The starting design is an 81-residue helical minibinder set against a YdhG-like domain-containing protein.

Target sequence: MNAKKATRKSAKSTTASGKKSKGFTAEEKAAMKERAKELKAEARRADGEKALLEQVAAMPKSDRAMAKRVHAIIKGSAPDLSPKTWYGMPAYAKDDKIVCFFQSADKFKSRYATLGFNDEAKLDKGSMWLTSFALKKLTAADEKKIAALVKKAVS

Starting binder sequence: MKEFKDPTEKEIKRVFARVRRRMLRKEKKENGKMSPQTRRILFQIFKNMKRVVREMLEEGELEFENEKELEEYIVKKFDLD

Backbone model:
């Protein structure tokens, strides 16, 4: 007789039931979905900032200087806002809704730039509140005011 | 110069009508239902866009062979996709 009986190839890692050991709990699936959502949000924010900075780089020197400062202020004051472009303007969104935007003076041949706020900005107080500023240059006092307004807008 | 024509007022108006529809479609798609403030801002943006483009055409800073070229310029300049 052939002693070559088909000797089993000693498998070792025989999973008890294979398929079940590859399943994830509901908690694990939820964590994985949350992480994937976070990664997508991070990528969108990075892509939006790149596009925004390209618009800033194309601005004339005076507008560009203001746009750079405003961008830095908003990133520091409201880091959860997602930078993007909005009709070729720097803009800042929360939950896919524009909160505020920077309109360069050059964009529409205006005497001044504008920092504007949409209805998503939580600036309403009493019967009167601002919706935009004209900007010709930024003093240190102006920058502090913008930071405070942006923090309030997203609060 | 063969088949193209200088833009006329009628052609310019048609282009801006299409641009307005594109702006509204893009806004709804990207940002959902428009608030009253967003609607006012978009109206101001559209008016300013028309003014600037007309000034460029009148001053010779902008020249186009047909409506399609003018529309494509506007779409790129104002990020309308």
């Amino acid at each position: 007789m052939n002693a070559k009986k088909a000797t089993r190839k000693s498998a070792k890692s025989t999973t008890a039931s294979g398929k079940k050991s590859k399943g994830f709990t509901a908690e694990e699936k939820a964590a994985m979905k949350e992480r994937a959502k976070e990664l997508k949000a991070e990528a969108r924010r990075a892509d939006g900032e790149k596009a925004l900075l390209e618009q800033v780089a194309a601005m004339p020197k005076s507008d560009r200087a203001m746009a750079k400062r405003v961008h830095a202020i908003i990133k520091g004051s409201a880091p959860d806002l997602s930078p993007k472009t909005w009709y070729g303007m720097p803009a800042y969104a929360k939950d896919d809704k524009i909160v505020c935007f920077f309109q360069s003076a050059d964009k529409f041949k205006s005497r001044y730039a504008t920092l504007g706020f949409n209805d998503e900005a939580k600036l309403d107080k009493g019967s009167m509140w601002l919706t935009s500023f004209a900007l010709k240059k930024l003093t240190a006092a102006d920058e502090k005011k913008i930071a405070a307004l942006v923090k309030k807008a997203v609060s | 110069m063969k088949e193209f024509k200088d833009p006329t007022e009628k052609e310019i108006k048609r282009v801006f009508a299409r641009v307005r529809r594109r702006m509204l479609r893009k806004e709804k798609k990207e940002n959902g239902k428009m608030s009253p403030q967003t609607r006012r801002i978009l109206f101001q943006i559209f008016k300013n866009m028309k003014r600037v483009v007309r000034e460029m055409l009148e001053e010779g800073e902008l020249e186009f062979e047909n409506e399609k070229e003018l529309e494509e310029y506007i779409v790129k300049k104002f990020d309308l996709d």

All of the structures and binding outcomes discussed here are computational predictions, not measurements.

The binder's second helix lies across an aromatic stretch of the target. Binder I41 rests against target W86 and F101, L42 against W86 and Y87, and I45 against Y87, while N48, R51 and V52 meet target F108. From the first helix, M23 and E27 reach the W86 and Y87 patch. On one flank, binder S35, Q37 and T38 engage the target loop carrying N118 and D119. On the other, binder residues 77 to 80 meet target T85, Y87, G88, K107 and F108.

Each design is built on the current lead, initially this starting sequence, and compared with it. Replacements always name binder residues.

## Design 1: N31E

N31, in the first helix, only grazes target K84, W86, D96, K97 and I98. Predicted affinity holds level with glutamate. E31 leans on K97 and hydrogen-bonds to the backbone of I98, but binder Q37 and T38 lose their contacts with target N118. The gains and losses may cancel, and the lead stays.

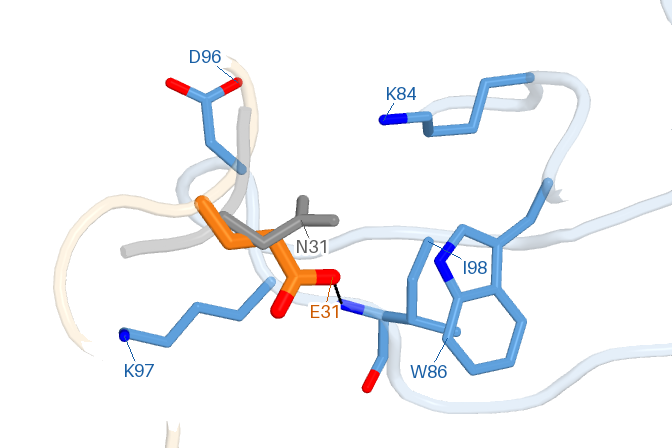
N31E near target K84, W86, D96, K97 and I98, with the old side chain gray, the new one orange and target residues blue. These views use one predicted model apiece and draw its polar contacts as dashes; the text counts only contacts that most of the models share.

## Design 2: Y73F

Y73, in the third helix, has no lasting contact with the target. Removing its hydroxyl is predicted to be tolerated, without benefit. F73 also stays clear of the target, so the interface probably has little way to register the difference.

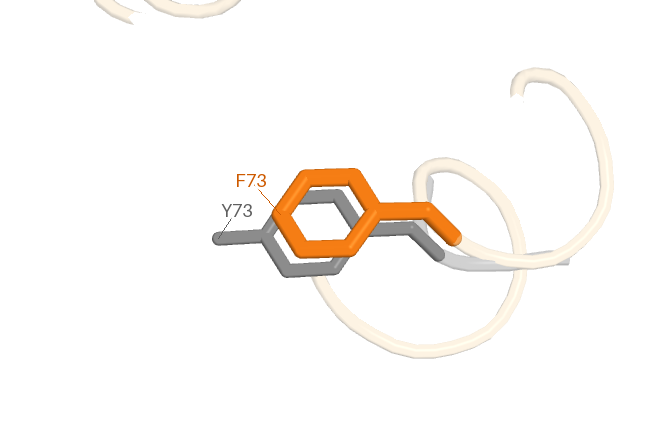
Y73F, with no target residue near enough to draw.

## Design 3: M23F and Q37N

M23 lies against target Y87 and shares a backbone hydrogen bond with it, while Q37 contacts target N118 and D119. Predicted affinity falls steeply with this pair. No reliable binding arrangement emerges, so there are no new contacts to interpret. A rigid ring at 23 or a shorter amide at 37 could be responsible, but their effects cannot be separated.

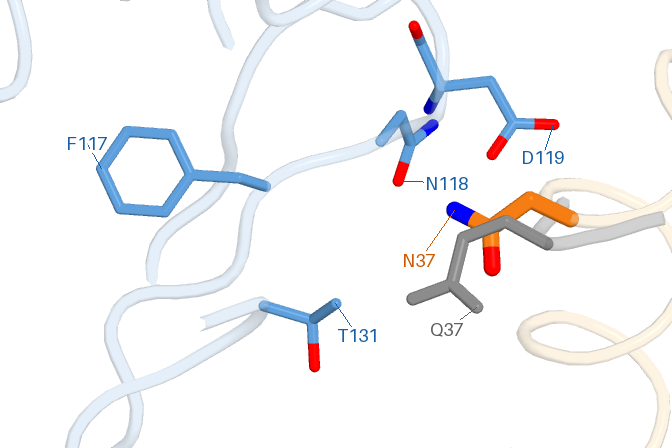
Q37N beside target F117, N118, D119 and T131.

## Design 4: V52S

V52, in the second helix, rests on target F108. Serine leaves predicted affinity about where it was. S52 touches F108 and K109, and binder I45 and M49 also reach F108, although contacts with target N118 drop away. Neighbors may be making up for the smaller, more polar side chain.

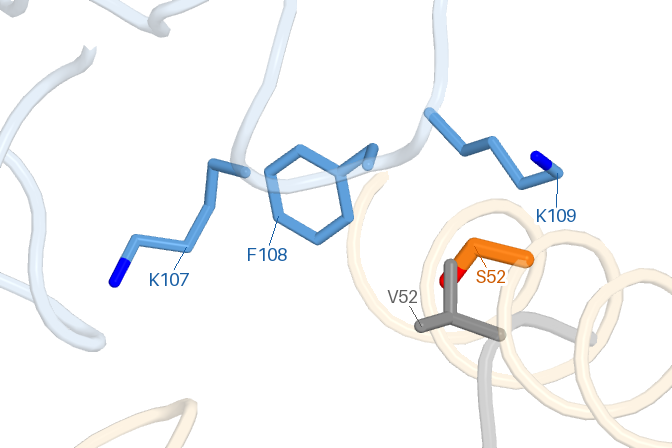
V52S alongside target K107, F108 and K109.

## Design 5: K33E

K33 sits in the loop between the first two helices and brushes target K97. The charge reversal is predicted to be tolerated, with no real gain. E33 makes a backbone hydrogen bond with K97, but no salt bridge appears. Opposite charges at an exposed edge often offer little, since water already solvates both.

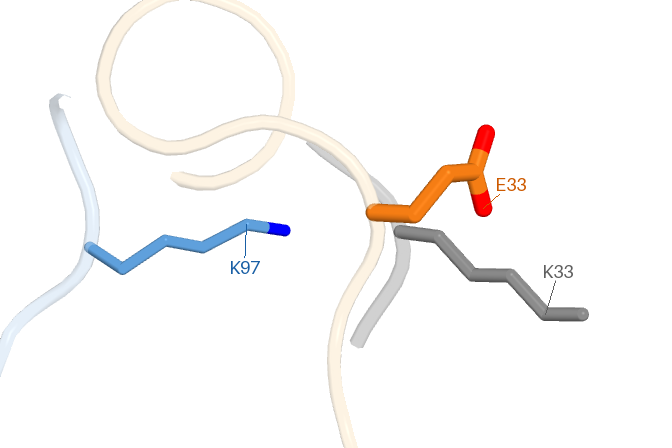
K33E next to target K97.

## Design 6: N31L

Leucine now replaces the asparagine that skims target K97 and its neighbors. There is no appreciable change in predicted affinity. L31 settles against K97, and binder E27 adds packing against target Y87. With amide, acid and hydrocarbon performing alike, position 31 appears to be peripheral.

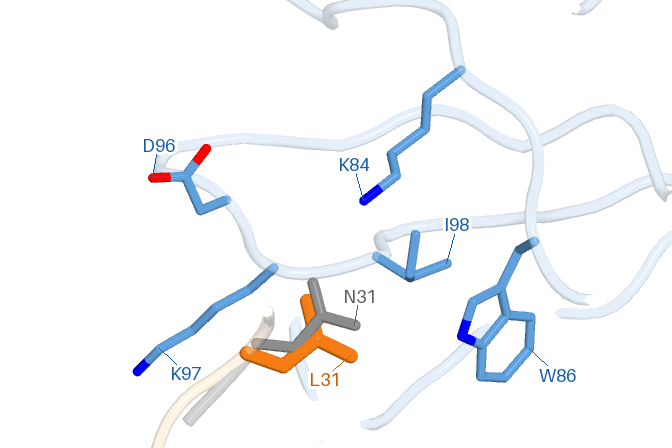
N31L among target K84, W86, D96, K97 and I98.

## Design 7: M23K and E27I

M23 contacts target Y87, and E27, one turn along, hydrogen-bonds to both W86 and Y87. The combination is predicted to be severely damaging, and the binder finds no convincing placement. Lysine brings a charge to a nonpolar contact, and isoleucine cannot make glutamate's side-chain hydrogen bonds. Either change could explain the loss.

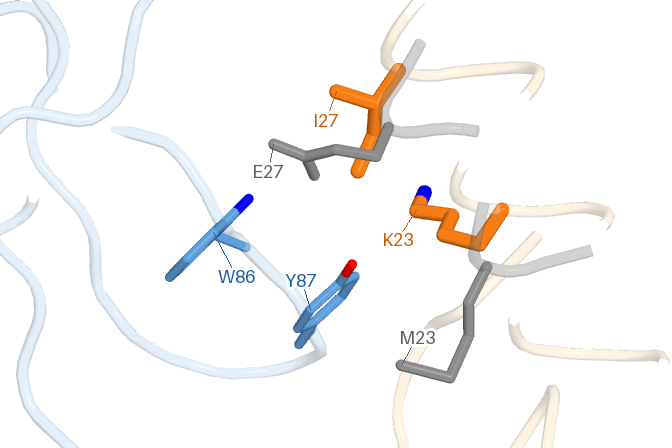
E27I and M23K beside target W86 and Y87.

## Design 8: I45Y and N48F

Both positions lie in the second helix, I45 against target Y87 and N48 against F108. With two aromatic rings installed, predicted affinity falls. Y45 touches Y87 and F108, F48 meets K107, and the binder shifts on the target. S35 loses target D119 and M23 loses its hydrogen bond to Y87, while Q37 finds F101 and F117. The rings together may force a less favorable seating, though neither can be blamed individually.

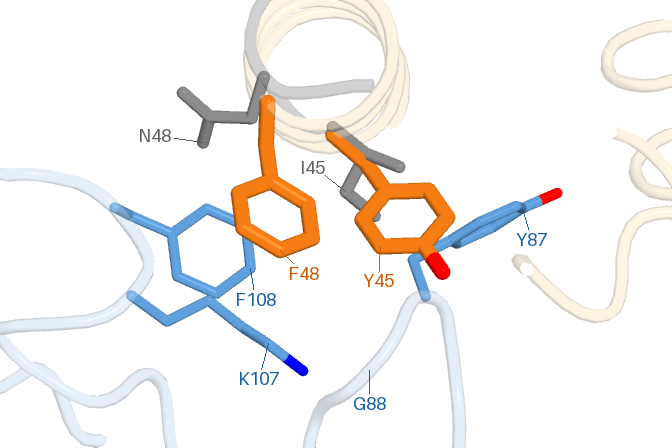
I45Y and N48F with target Y87, G88, K107 and F108, the old binder laid onto the new pose.

## Design 9: K26Y and E27V

K26 makes only glancing contact with target Y87, whereas E27 hydrogen-bonds to W86 and Y87. A large fall in predicted affinity follows, and no trustworthy complex is modelled. As in design 7, a branched hydrocarbon has displaced E27, which suggests that its hydrogen bonds matter. Both designs carry a second replacement, so this remains an inference.

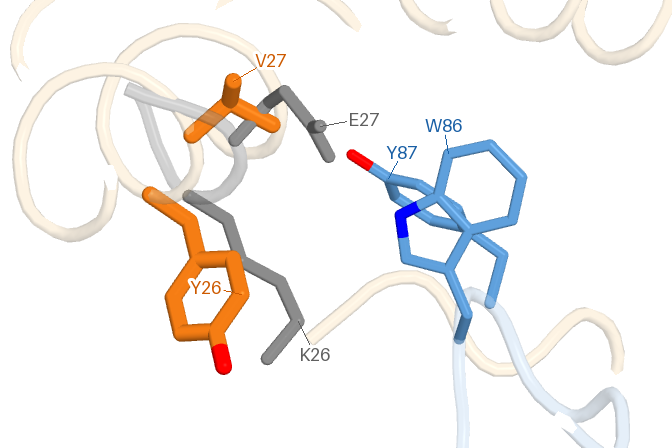
E27V and K26Y near target W86 and Y87, the variant laid onto the earlier design's pose.

## Design 10: E30K and L80Y

E30, in the first helix, lies just within reach of target K84 and D96, and L80, in the tail, rests on Y87. These replacements are predicted to be damaging. K30 holds no steady contact, and Y80 remains on Y87. Hydrogen bonds from binder K77 to target K107 and from binder D79 to target T85 disappear. The larger ring may unsettle the tail, although the charge reversal could also contribute.

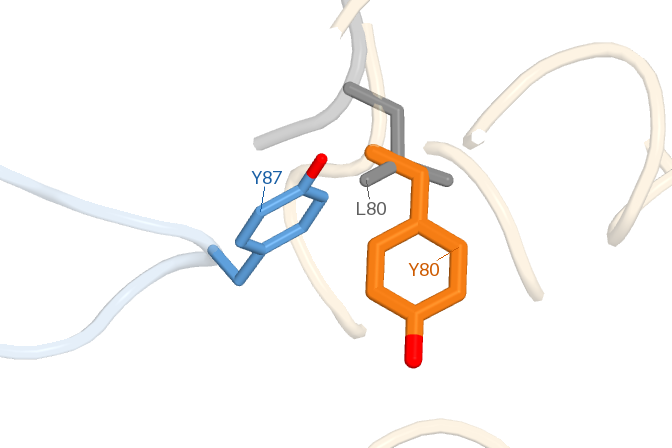
L80Y against target Y87.

## Design 11: L42I and M49W

In the second helix, L42 contacts target W86 and Y87, and M49 just reaches F108. Predicted affinity falls for the pair. I42 keeps both partners, and W49 spans Y87 and F108. Binder V52 and M56 gain target K109, while Q37 and T38 lose N118. The bulky tryptophan might favor one end of the helix at the other's expense, but its effect is not isolated.

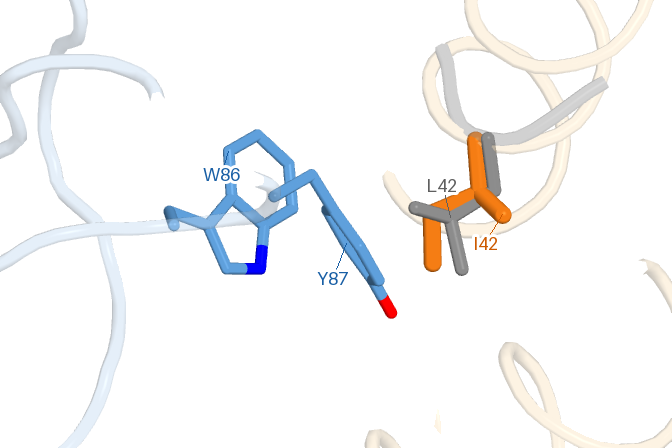
L42I facing target W86 and Y87.

## Design 12: K77Q

K77, at the end of the third helix, has a backbone hydrogen bond with target K107. Glutamine is predicted to be tolerated, with affinity essentially unchanged. The bond persists, and binder V52 picks up target K109. The lysine's charge seems unnecessary for this backbone interaction.

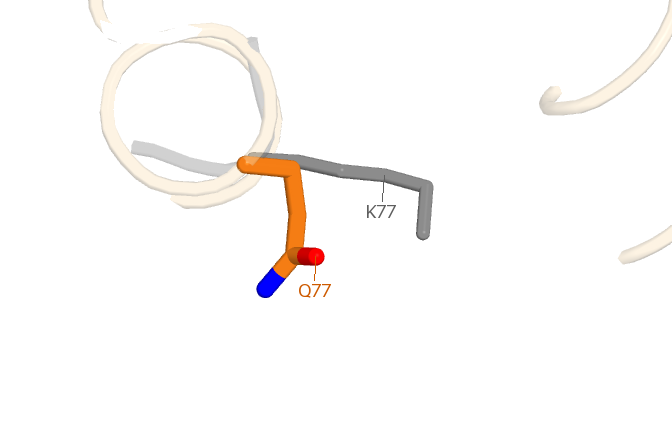
K77Q, with no target residue close enough to be shown.

## Design 13: E55D

E55, in the second helix, has only a marginal contact with target K109. Shortening the acid makes little difference to predicted affinity. D55 has no steady partner on the target, suggesting that the original contact contributes little.

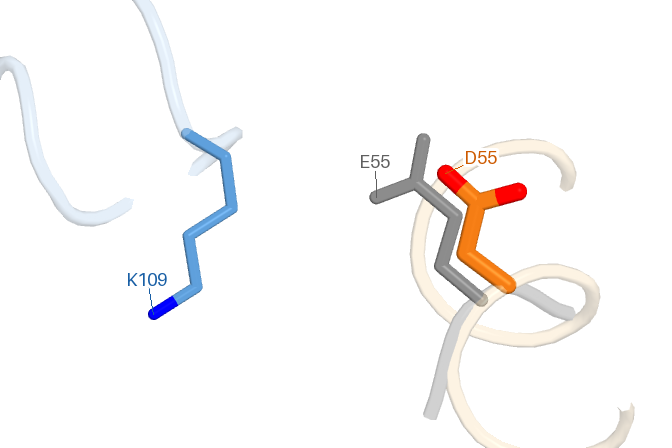
E55D near target K109.

## Design 14: L42V

This time L42, which lies against target W86 and Y87, is replaced alone. Predicted affinity rises, and L42V is carried forward in the new current lead. V42 retains both aromatic partners, and binder M49 now reaches Y87, although M23 loses its hydrogen bond to Y87 and D79 its packing there.

A shorter nonpolar side chain may let the helix sit more comfortably against the rings. Isoleucine, tried with M49W, is branched like valine but as large as leucine. The contacts alone do not explain the gain, since M49 also reaches Y87 in designs 1 and 4.

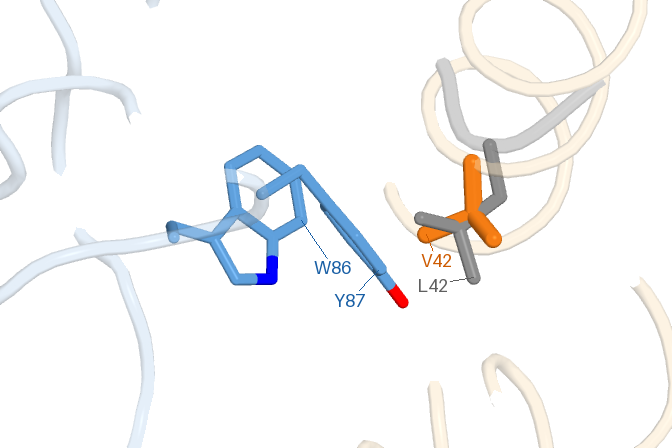
L42V against target W86 and Y87.

## Design 15: I45W

In the current lead, I45 touches target W86 and Y87. Tryptophan is predicted to be tolerated, but no better. W45 contacts Y87, M89 and F108 and hydrogen-bonds to the backbone of Y87. Elsewhere, binder D79 gains a salt bridge to target K107, but E27 loses its hydrogen bond to Y87 and E61 its salt bridge to K109. The exchange appears even. It also cautions against blaming design 8 simply on bulk at 45.

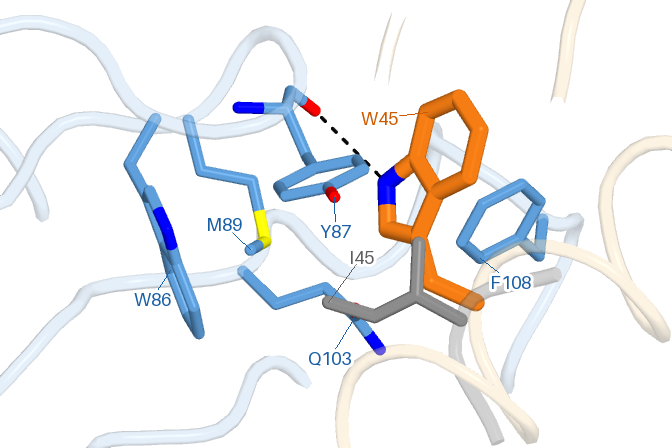
I45W amid target W86, Y87, M89, Q103 and F108.

## Design 16: T38N and F78Y

T38, early in the second helix, now only skirts target W86, N118, D119 and E120. F78, in the third helix, lies against K107 and F108. The pair is predicted to be advantageous, and both replacements join L42V in the current lead.

N38 nestles against N118 and D119 and hydrogen-bonds to E120 and the backbone of D119. Y78 keeps the same partners as phenylalanine, and binder I45 gains F108. Asparagine's amide, which can donate and accept hydrogen bonds, plausibly suits this polar loop, but neither replacement is tested alone.

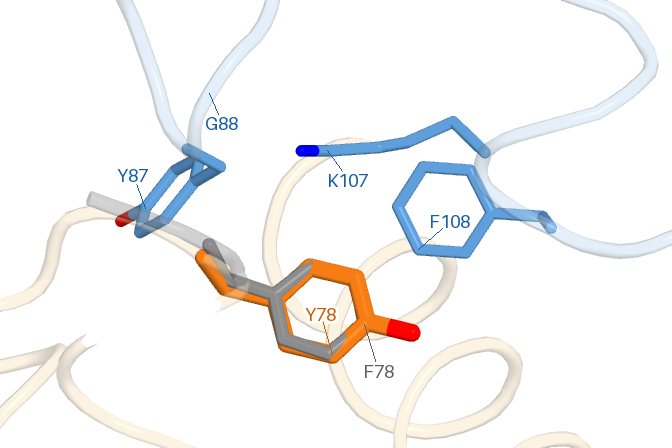
F78Y with target Y87, G88, K107 and F108.

## Design 17: Q37Y

Q37 rests against target D119 in the current lead. Predicted affinity neither rises nor falls appreciably with tyrosine. Y37 spreads over N118, D119 and T131, while binder I45 loses F108. The broader contact on this flank may be offset by that loss, and glutamine stays.

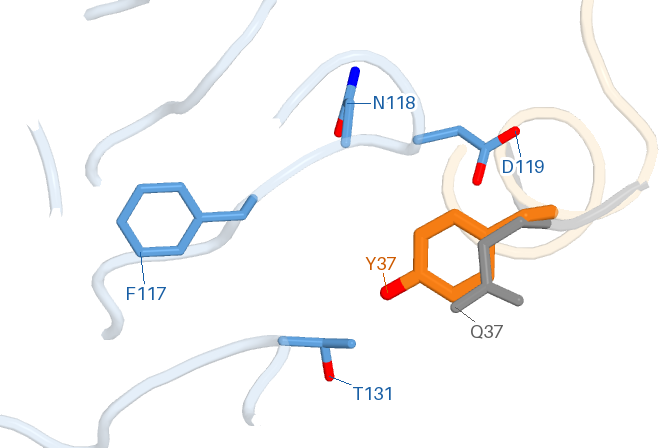
Q37Y near target F117, N118, D119 and T131.

## Design 18: K77W

K77 still shares its backbone hydrogen bond with target K107. Tryptophan, too, is predicted to be tolerated without improving affinity. W77 preserves the bond and adds packing against K107, and binder K33 gains a backbone hydrogen bond with target K97. Three very different side chains behave alike at 77, which points to the backbone as the useful part.

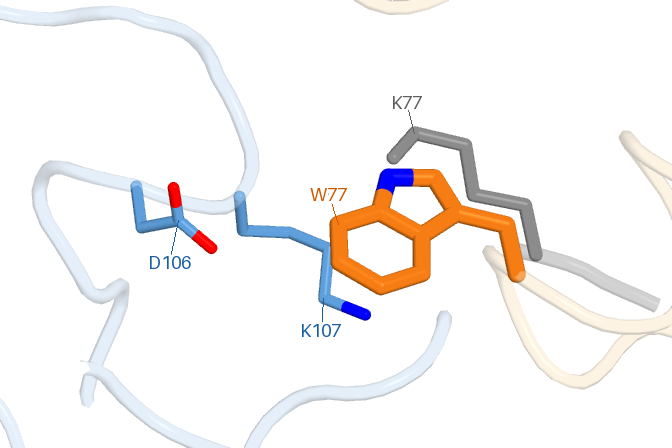
K77W beside target D106 and K107.

## What the target favors

The best design overall is design 16, carrying T38N, L42V and F78Y. Its predicted affinity is far above that of the start, and its interface is modelled with confidence.

Final binder sequence: MKEFKDPTEKEIKRVFARVRRRMLRKEKKENGKMSPQNRRIVFQIFKNMKRVVREMLEEGELEFENEKELEEYIVKKYDLD

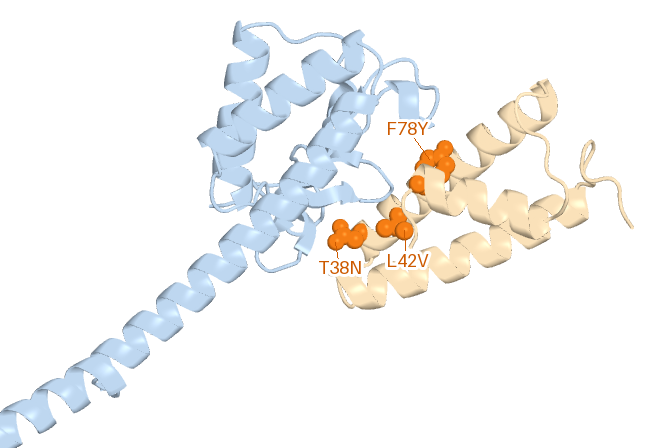
The final complex, with the target pale blue, the binder pale orange and side chains that differ from the start as orange spheres.

The predictions favor a nonpolar helix face across target W86, Y87, F101 and F108, supplied by binder I41, V42, I45, M49 and V52. Position 42 does best with compact valine, while 45 accommodates either isoleucine or tryptophan. Beside this face, the predictions support keeping M23 against Y87 and a hydrogen-bonding glutamate at 27, though the evidence comes from paired replacements.

On one flank, the target's N118 to E120 loop is well served by small polar side chains, binder S35 and N38. On the other, the favored design has an aromatic ring at 78 against target K107 and F108, D79 bonded to target T85, and leucine at 80 against Y87. Positions 31, 33, 55, 73 and 77 accept the replacements tried without predicted gain.

The predictions argue most strongly against the pairs that disturb M23 or E27. They also disfavor the pairs that put new aromatic rings at 45 and 48, at 49 or at 80. Added bulk or extra contacts alone do not reliably raise predicted affinity, so the favored approach is a close fit over the target's aromatic rings that keeps the surrounding hydrogen bonds within reach.